The surface that the binder covered was a mostly helical patch on an HTH cro/C1-type domain-containing protein from Providencia, with hydrophobic side chains bordered by asparagine-bearing loops. The binder was a nanobody (VHH). Binding was never measured; every structure and outcome here came from a predictive model.

Target sequence: MNDEKKLSNETLGKFIKAARLSLNITSTEMAKKASISESIYSKYEDGTLSIYIDHLVVFANILNIDLKTCFDVYISPEKYNS

Starting binder: QVQLVESGGGLVQPGGSLRLSCAASGSVSSFWSVGWYRQAPGEQRESVASMLSNGNTTYADSVKGRFTISRDNAKNTVALQMNSLKPEDTAVYYCHAVRIVRGILIHYWGQGTQVTVSS

Backbone model:
Amino acid sequence: MNDEKKLSNETLGKFIKAARLSLNITSTEMAKKASISESIYSKYEDGTLSIYIDHLVVFANILNIDLKTCFDVYISPEKYNS
Amino acid sequence: QVQLVESGGGLVQPGGSLRLSCAASGSVSSFWSVGWYRQAPGEQRESVASMLSNGNTTYADSVKGRFTISRDNAKNTVALQMNSLKPEDTAVYYCHAVRIVRGILIHYWGQGTQVTVSS
Repeated sequence: MNDEKKLSNETLGKFIKAARLSLNITSTEMAKKASISESIYSKYEDGTLSIYIDHLVVFANILNIDLKTCFDVYISPEKYNS
Repeated sequence: QVQLVESGGGLVQPGGSLRLSCAASGSVSSFWSVGWYRQAPGEQRESVASMLSNGNTTYADSVKGRFTISRDNAKNTVALQMNSLKPEDTAVYYCHAVRIVRGILIHYWGQGTQVTVSS
């Protein structure tokens, strides 16, 4: 059975994208620092691929965001719910 | 309520310098990111410089080596030192701050200060 909701991956990917854009960091730079292809990184941002924990640690360090915040985004996709 | 107020804009000749300052009503150290954006007529607003809470900085390629962002936590201000100014630096410059609250980026903007680089 599928283990993750697509929406949870989407909210985490959007959060990471919004954060890197606020810091003027390119997707190429993010992918390079995690030693992955831009294609894989793009899938992380659009939520079609679940982010491996090793890569999440790299992204959180680049963005200066604690892992708890990243996990909160991933676990609680309903931030915008009434 | 967070308020950001810019100062230091003006008219300057090419090759000159200006120092922009931004006074924040809230603690500057509590923001995830502080920085500067600019918008020229007919163009989209673009990031110029930013500083993370840990002090790490990023700059747009077009200003790297010429502009320097700094902050003074005691005075609750963020500054942009702009050297070797060019006509293409002409724009309205906006102070910008970001807070992360439960995974949402909350953006705060100043009113903007005009910088004009012209002979």

Numbering runs sequentially along each chain and follows no antibody scheme. At the start, binder Trp32 in CDR1 rested against target Ala19, Ser22, Leu23 and Ile65 and hydrogen-bonded to the backbone of target Leu63 and Asn64. Binder CDR2 gathered around target Asn64, CDR3 covered target Phe15, and framework Ser47 met target Asn24. Each design made one or more swaps in the baseline, meaning the best binder so far, and was compared with it.

## Design 1: p.Ile100Arg

Binder Ile100, in CDR3, lay against target Phe15 and Ile65. In silico, the p.Ile100Arg variant's affinity declined steeply relative to the baseline. No reliable binding pose emerged, probably because a charged group is costly to bury between two hydrophobic side chains.

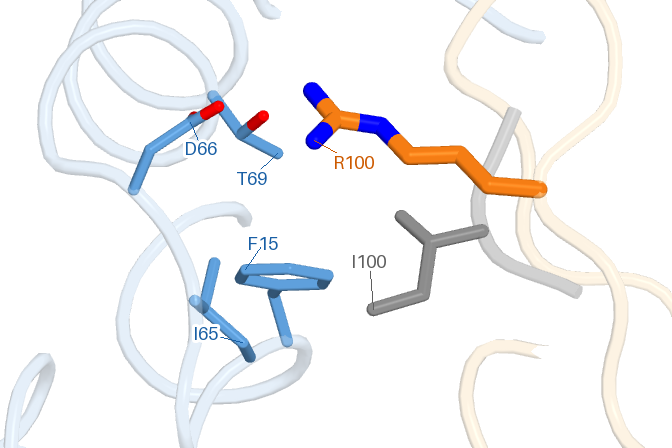
The p.Ile100Arg variant laid onto the baseline pose, with the old side chain gray, the new one orange and target residues, including Phe15 and Ile65, blue. Throughout, dashed lines are the polar contacts of just the one model drawn; the text goes by what most predictions agree on, which may be fewer bonds.

## Design 2: p.Gly103Arg

The swap p.Gly103Arg replaced a CDR3 glycine that only grazed target Phe15, Thr69 and Val73. The predicted verdict was a loss. Arginine reached target Asp72, Val73 and Tyr80, hydrogen-bonding to the last, but binder Ile100 came away from target Phe15. The loop may have accommodated a side chain here only at a cost to its fit.

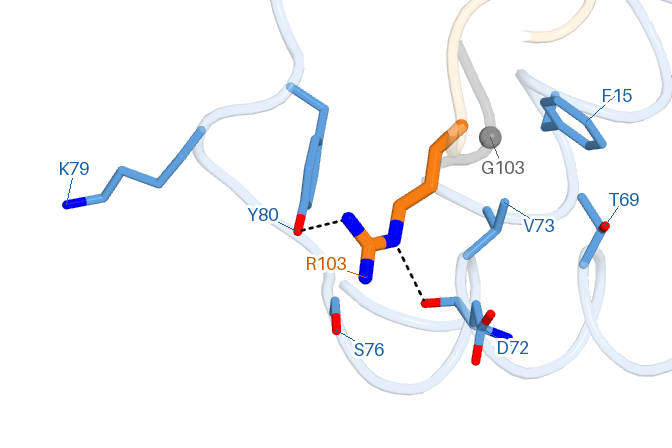
The p.Gly103Arg swap with target Phe15, Asp72, Val73 and Tyr80.

## Design 3: p.Arg102Lys/p.Gly103Val

Binder Gly103 was swapped again, together with its CDR3 neighbour Arg102, which had no lasting contact with the target. Introducing p.Arg102Lys/p.Gly103Val decreased the binder's predicted affinity. Lysine brushed target Thr69, and valine settled on target Phe15, Thr69, Val73 and Tyr80. Binder Ile100 and Leu105 both lost their hold on target Phe15, suggesting that valine crowded them out, although its effect was not isolated.

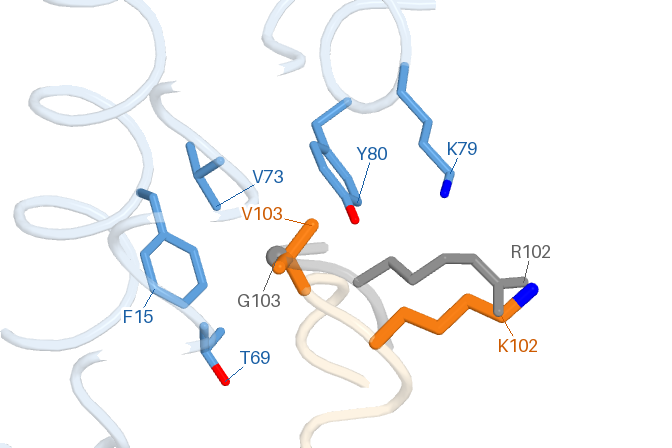
The p.Arg102Lys/p.Gly103Val swaps with target Phe15, Thr69, Val73 and Tyr80.

## Design 4: p.Trp32Tyr/p.Asn54Tyr

Binder Trp32 spanned target Ala19, Ser22, Leu23 and Ile65, while Asn54 in CDR2 leaned on target Asn64. Should p.Trp32Tyr/p.Asn54Tyr be made, the model predicted, recognition of the target would deteriorate severely. The variant could not be placed with confidence. Tyrosine may have filled the tryptophan's site poorly, or the added bulk at binder position 54 may have interfered.

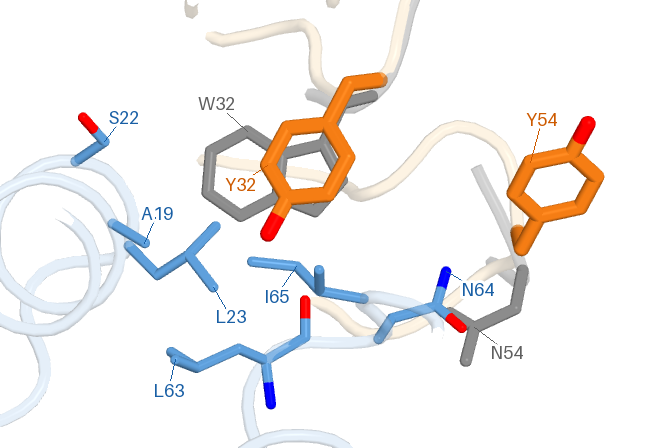
The p.Trp32Tyr/p.Asn54Tyr variant laid onto the baseline pose, with target Ala19, Leu23, Asn64 and Ile65.

## Design 5: p.Gly103Gln

Glutamine replaced binder Gly103, at the fringe of target Phe15, Thr69 and Val73. The computed affinity of p.Gly103Gln fell below the baseline's. The new side chain lay on target Asp72 and Val73 with nothing lost elsewhere, so the contacts did not explain the decline. Glycine's backbone freedom may have mattered to the loop.

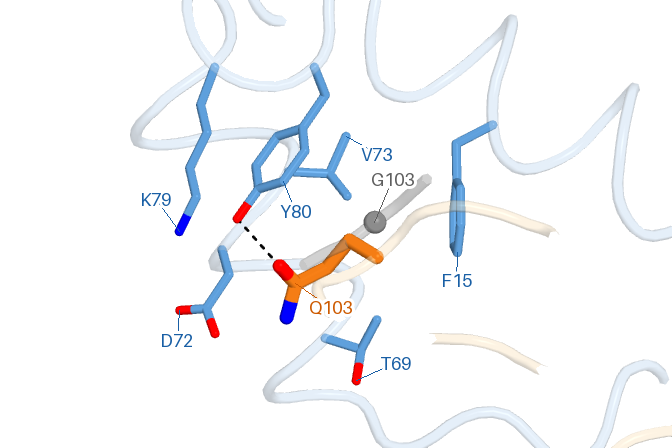
The p.Gly103Gln swap with target Phe15, Asp72 and Val73.

## Design 6: p.Leu105His

The swap p.Leu105His altered a CDR3 leucine that covered target Phe15, Ala18 and Ala19. The model's verdict was a heavy loss, with no dependable pose. That nonpolar helix face presumably offered little to satisfy the ring nitrogens of histidine.

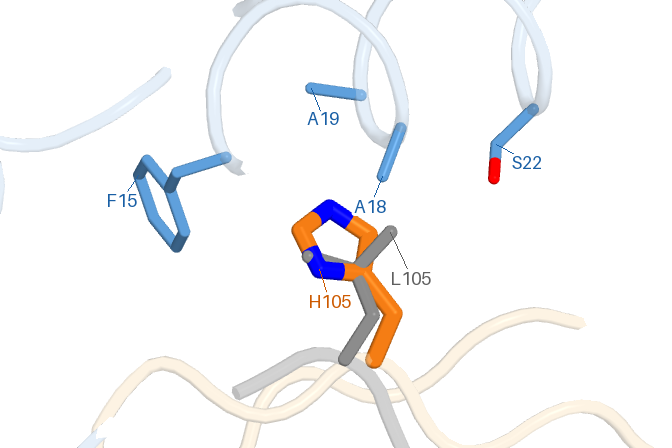
The p.Leu105His swap with target Phe15, Ala18 and Ala19.

## Design 7: p.Trp32His/p.Arg102Trp

Binder Trp32 bridged the target's Leu23 helix and Ile65 loop, whereas binder Arg102 had no regular partner. Introducing p.Trp32His/p.Arg102Trp greatly decreased predicted affinity and left the pose uncertain. Histidine's smaller, more polar ring was the likelier cause, though the second swap could have contributed.

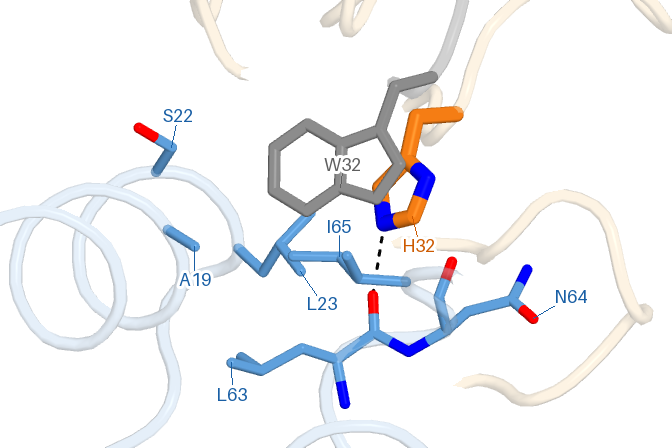
The p.Trp32His swap with target Ala19, Ser22, Leu23 and Ile65.

## Design 8: p.Ser33Tyr/p.Ile104Ala

Ser33 in CDR1 made glancing contact with target Leu23, as did Ile104 in CDR3 with target Tyr80. With p.Ser33Tyr/p.Ile104Ala, recognition was expected to deteriorate. Tyrosine pressed on target Leu23, alanine found no stable contact, and binder Arg102 met target Tyr80. However, binder Ser47 left target Asn24 and binder Leu105 left target Phe15. These losses at separate parts of the patch apparently outweighed the gains.

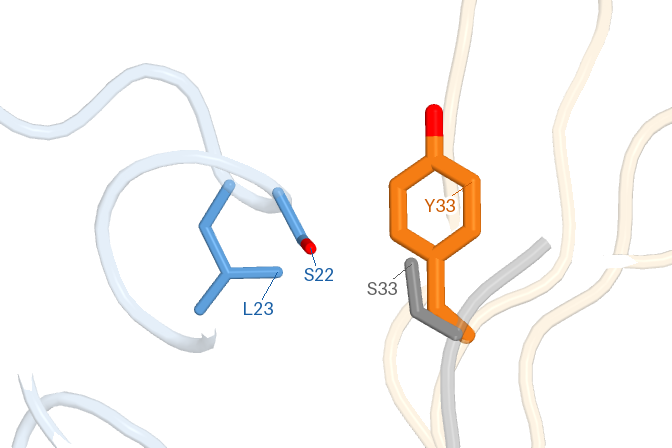
The p.Ser33Tyr swap with target Ser22 and Leu23.

## Design 9: p.Ile100Trp

Tryptophan took the place of binder Ile100 against target Phe15 and Ile65. In silico, the affinity of p.Ile100Trp dropped far below the baseline's, and no convincing complex formed. Hydrophobic character alone seemed insufficient, as the broad ring probably did not fit where isoleucine had.

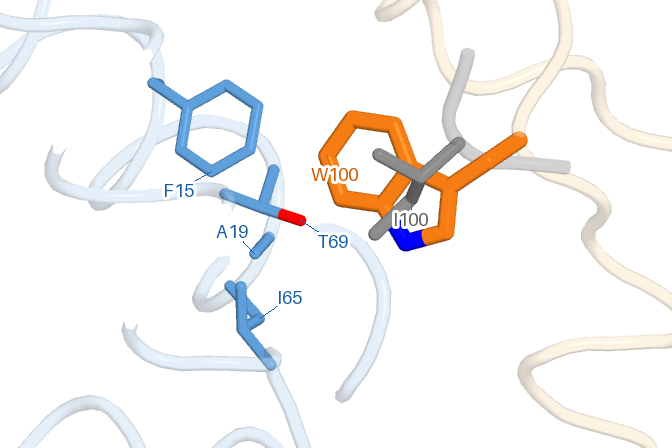
The p.Ile100Trp swap with target Phe15, Ala19, Ile65 and Thr69.

## Design 10: p.Leu52Gly/p.Thr58Asn

Both swaps in p.Leu52Gly/p.Thr58Asn fell in CDR2, where Leu52 rested on target Leu23 and Asn64, and Thr58 skimmed target Leu23. The predicted verdict was a gain, and this design became the baseline.

Glycine kept only a trace of contact with target Leu23, but binder Asn58 hydrogen-bonded to that residue's backbone and lay against target Asn24. Binder Ser50 also gained packing and a hydrogen bond to the backbone at target Leu23. Removing the leucine may have let CDR2 approach the end of the target helix, where backbone groups are often free to take a polar partner. Neither swap was tested alone.

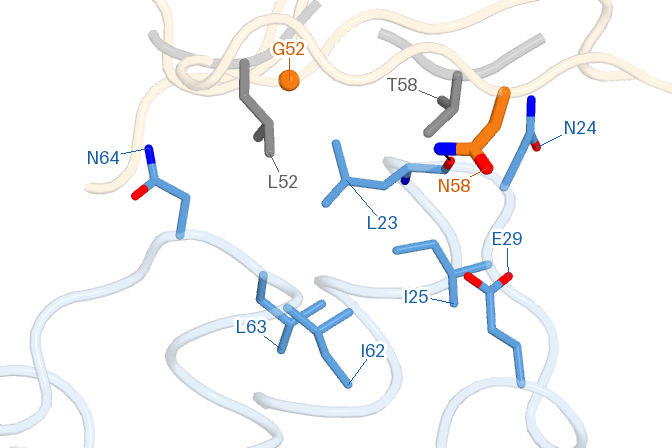
The p.Leu52Gly/p.Thr58Asn swaps with target Leu23, Asn24 and Asn64.

## Design 11: p.Asn58Asp

The binder's new Asn58 engaged the backbone of target Leu23 and touched target Asn24. Introducing p.Asn58Asp decreased modelled affinity. Aspartate stayed against target Asn24, but the pose shifted, and binder positions 58 and 50 both lost their hydrogen bonds to target Leu23. Binder Trp32 traded its bond to target Leu63 for bonds to target Ala19 and Ser22. A likely cause was that aspartate's side chain, unlike asparagine's, cannot donate a hydrogen bond to a backbone carbonyl.

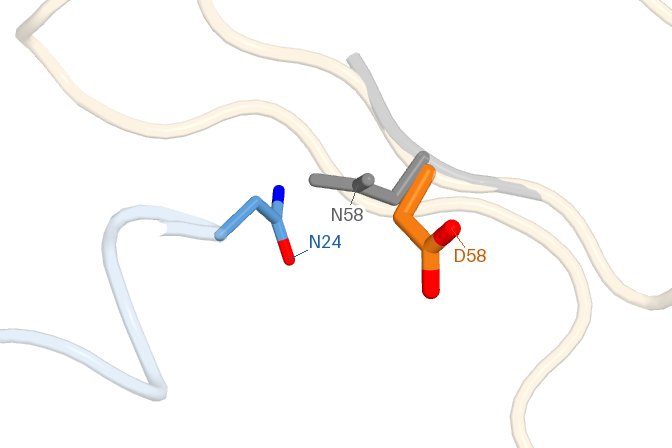
The p.Asn58Asp swap with target Asn24, the old binder laid onto the new pose.

## Design 12: p.Ser33Lys/p.Ile100Tyr

Binder Ser33 just reached target Ser22 and Leu23, while binder Ile100 sat on target Phe15 and Ile65. Were p.Ser33Lys/p.Ile100Tyr made, predicted recognition would deteriorate sharply. No trustworthy pose was found. This fitted a poor tolerance for large rings at binder position 100, though the lysine may have shared the blame.

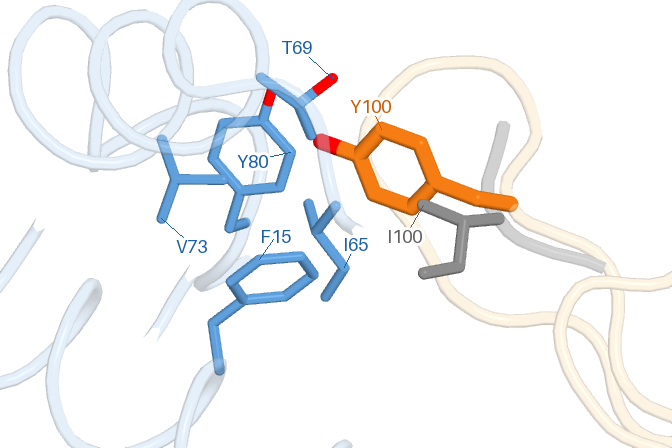
The p.Ile100Tyr swap laid onto the baseline pose, with target Phe15, Ile65 and Thr69.

## Design 13: p.Val98Tyr/p.Gly103Thr

In CDR3, Val98 lightly touched target Ser22, and Gly103 skirted target Phe15, Thr69, Val73 and Tyr80. The computed affinity of p.Val98Tyr/p.Gly103Thr declined drastically, and the binder's placement became unreliable. Both swaps added bulk near the target, so crowding at either position was plausible.

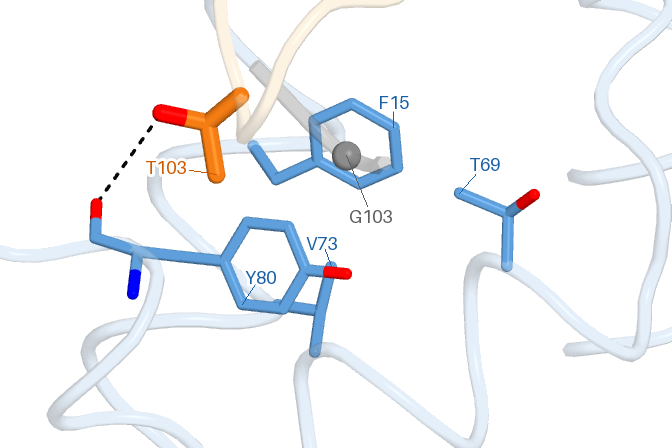
The p.Gly103Thr swap with target Phe15, Thr69, Val73 and Tyr80.

## Design 14: p.Ser50Leu/p.Asn58Leu

The swaps p.Ser50Leu/p.Asn58Leu replaced both CDR2 residues that hydrogen-bonded to the backbone of target Leu23. The computed verdict was a large loss. Both leucines contacted target Asn24, and binder Leu50 also met target Leu23, but the hydrogen bonds vanished, as did packing between binder Ile104 and target Tyr80. Covering a polar stretch of backbone while leaving it no partner was probably costly.

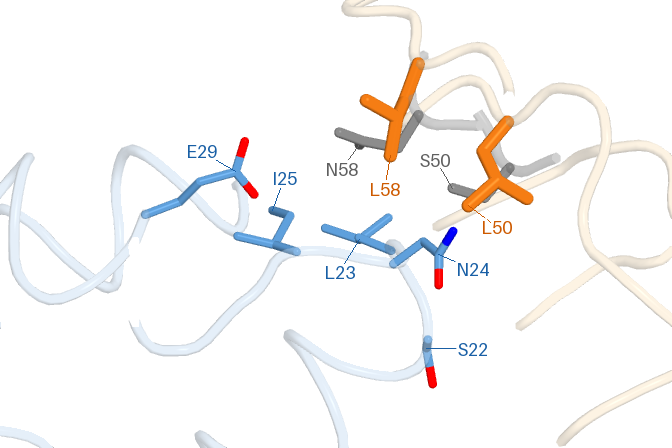
The p.Ser50Leu/p.Asn58Leu swaps with target Leu23, Asn24 and Ile25.

## Design 15: p.Ser50Pro

Binder Ser50, which touched target Leu23 and bonded to its backbone, was next swapped alone. Introducing p.Ser50Pro increased predicted affinity, and the swap joined p.Leu52Gly/p.Thr58Asn in the baseline.

Proline gave up the hydrogen bond but nestled against target Leu23 and Asn24, and the backbone of binder Asn58 gained a hydrogen bond to target Asn24. The compact, rigid ring may have seated CDR2 more favorably. Serine's bond thus appeared dispensable, which suggested that the double leucine design had suffered from losing Asn58 or from leucine's bulk.

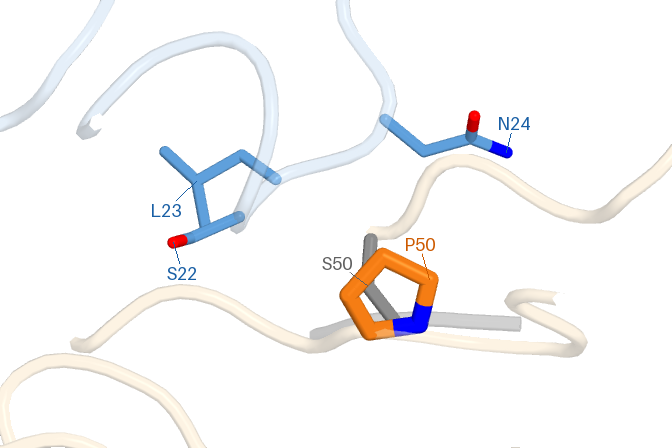
The p.Ser50Pro swap with target Ser22, Leu23 and Asn24.

## Design 16: p.Ser33Pro

Ser33 in CDR1 had only marginal contact with target Ser22 and Leu23. Should p.Ser33Pro be made, the model indicated, recognition would worsen greatly. No pose was well supported. Proline restricts the backbone and removes its amide hydrogen, which here may have disturbed the binder's adjacent Trp32.

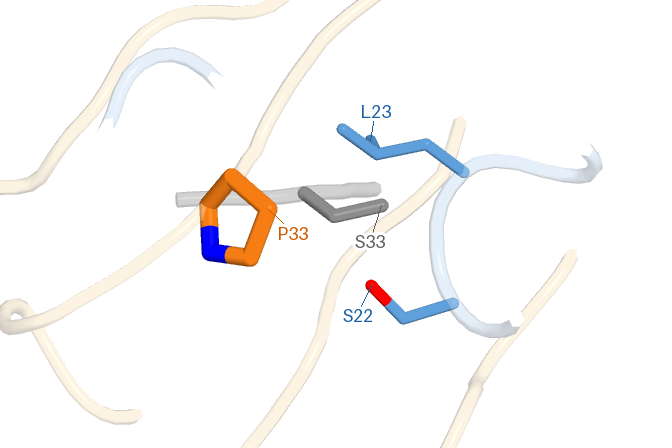
The p.Ser33Pro swap with target Ser22 and Leu23.

## Design 17: p.Tyr59His

Tyr59 in CDR2 scarcely reached target Asn24. In silico, the p.Tyr59His variant's affinity was on par with the baseline, and the swap was not kept. Histidine made the same faint contact, consistent with a side chain that contributed little to the interface.

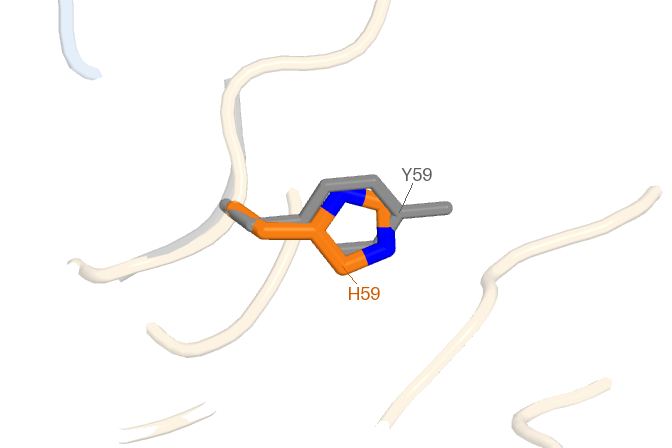
The p.Tyr59His swap, with no target residue near enough to be drawn.

## Design 18: p.Tyr59Trp/p.Leu105Gln

The pair p.Tyr59Trp/p.Leu105Gln changed binder Tyr59, at the edge of target Asn24, and binder Leu105, which lay on target Phe15 and Ala18. The predicted verdict was a severe loss. Tryptophan remained peripheral, while in a shifted pose glutamine contacted target Phe15, Ala18 and Ala19 and hydrogen-bonded to the backbone of the first. That bond probably could not repay burying a polar amide on a nonpolar face, echoing the histidine result at position 105, though the two swaps were not separated.

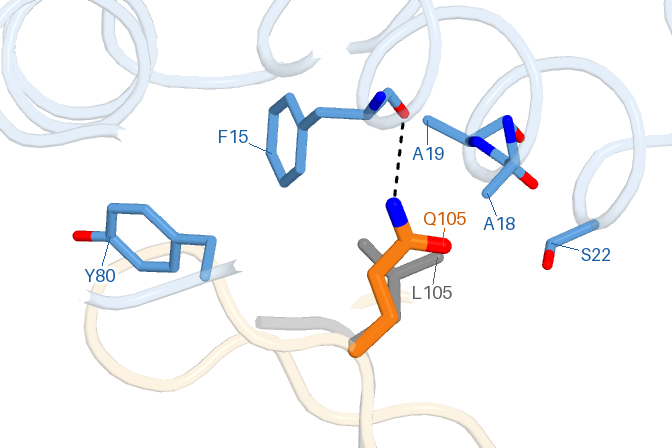
The p.Leu105Gln swap with target Phe15, Ala18 and Ala19.

## The best design and what the target favored

The best binder was design 15, carrying p.Ser50Pro/p.Leu52Gly/p.Thr58Asn. It was predicted to be far better than the start, and its interface was modelled with confidence.

Final binder: QVQLVESGGGLVQPGGSLRLSCAASGSVSSFWSVGWYRQAPGEQRESVAPMGSNGNTNYADSVKGRFTISRDNAKNTVALQMNSLKPEDTAVYYCHAVRIVRGILIHYWGQGTQVTVSS

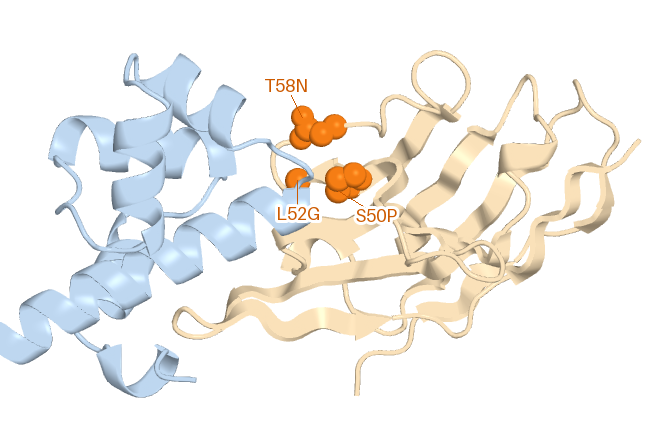
The whole final complex, with the target pale blue, the binder pale orange and the side chains that differ from the start as orange spheres.

The predictions favored keeping the binder's hydrophobic anchors: Trp32 across target Ala19, Ser22, Leu23 and Ile65, with a hydrogen bond to the target's Leu63 backbone; Ile100 on target Phe15 and Ile65; and Leu105 on target Phe15 and Ala18. Binder positions 100 and 105 appeared to need medium-sized aliphatic side chains. Position 32 appeared to need tryptophan's large ring, although it was only ever swapped alongside another residue.

The predicted gains came in CDR2, around target Leu23 and Asn24. The favored binder combined a compact proline at 50, glycine at 52 and a neutral hydrogen-bond donor, asparagine, at 58, while its Ser53 and Asn54 continued to hold target Asn64.

The predictions argued against polar or oversized replacements at binder positions 100 and 105, aspartate at 58, paired leucines at 50 and 58, proline at 33, and replacing Gly103. Added contacts toward target Asp72, Val73 and Tyr80 brought no predicted benefit. What the model favored was an undisturbed hydrophobic core beside a CDR2 that hydrogen-bonded to the target at the end of its Leu23 helix.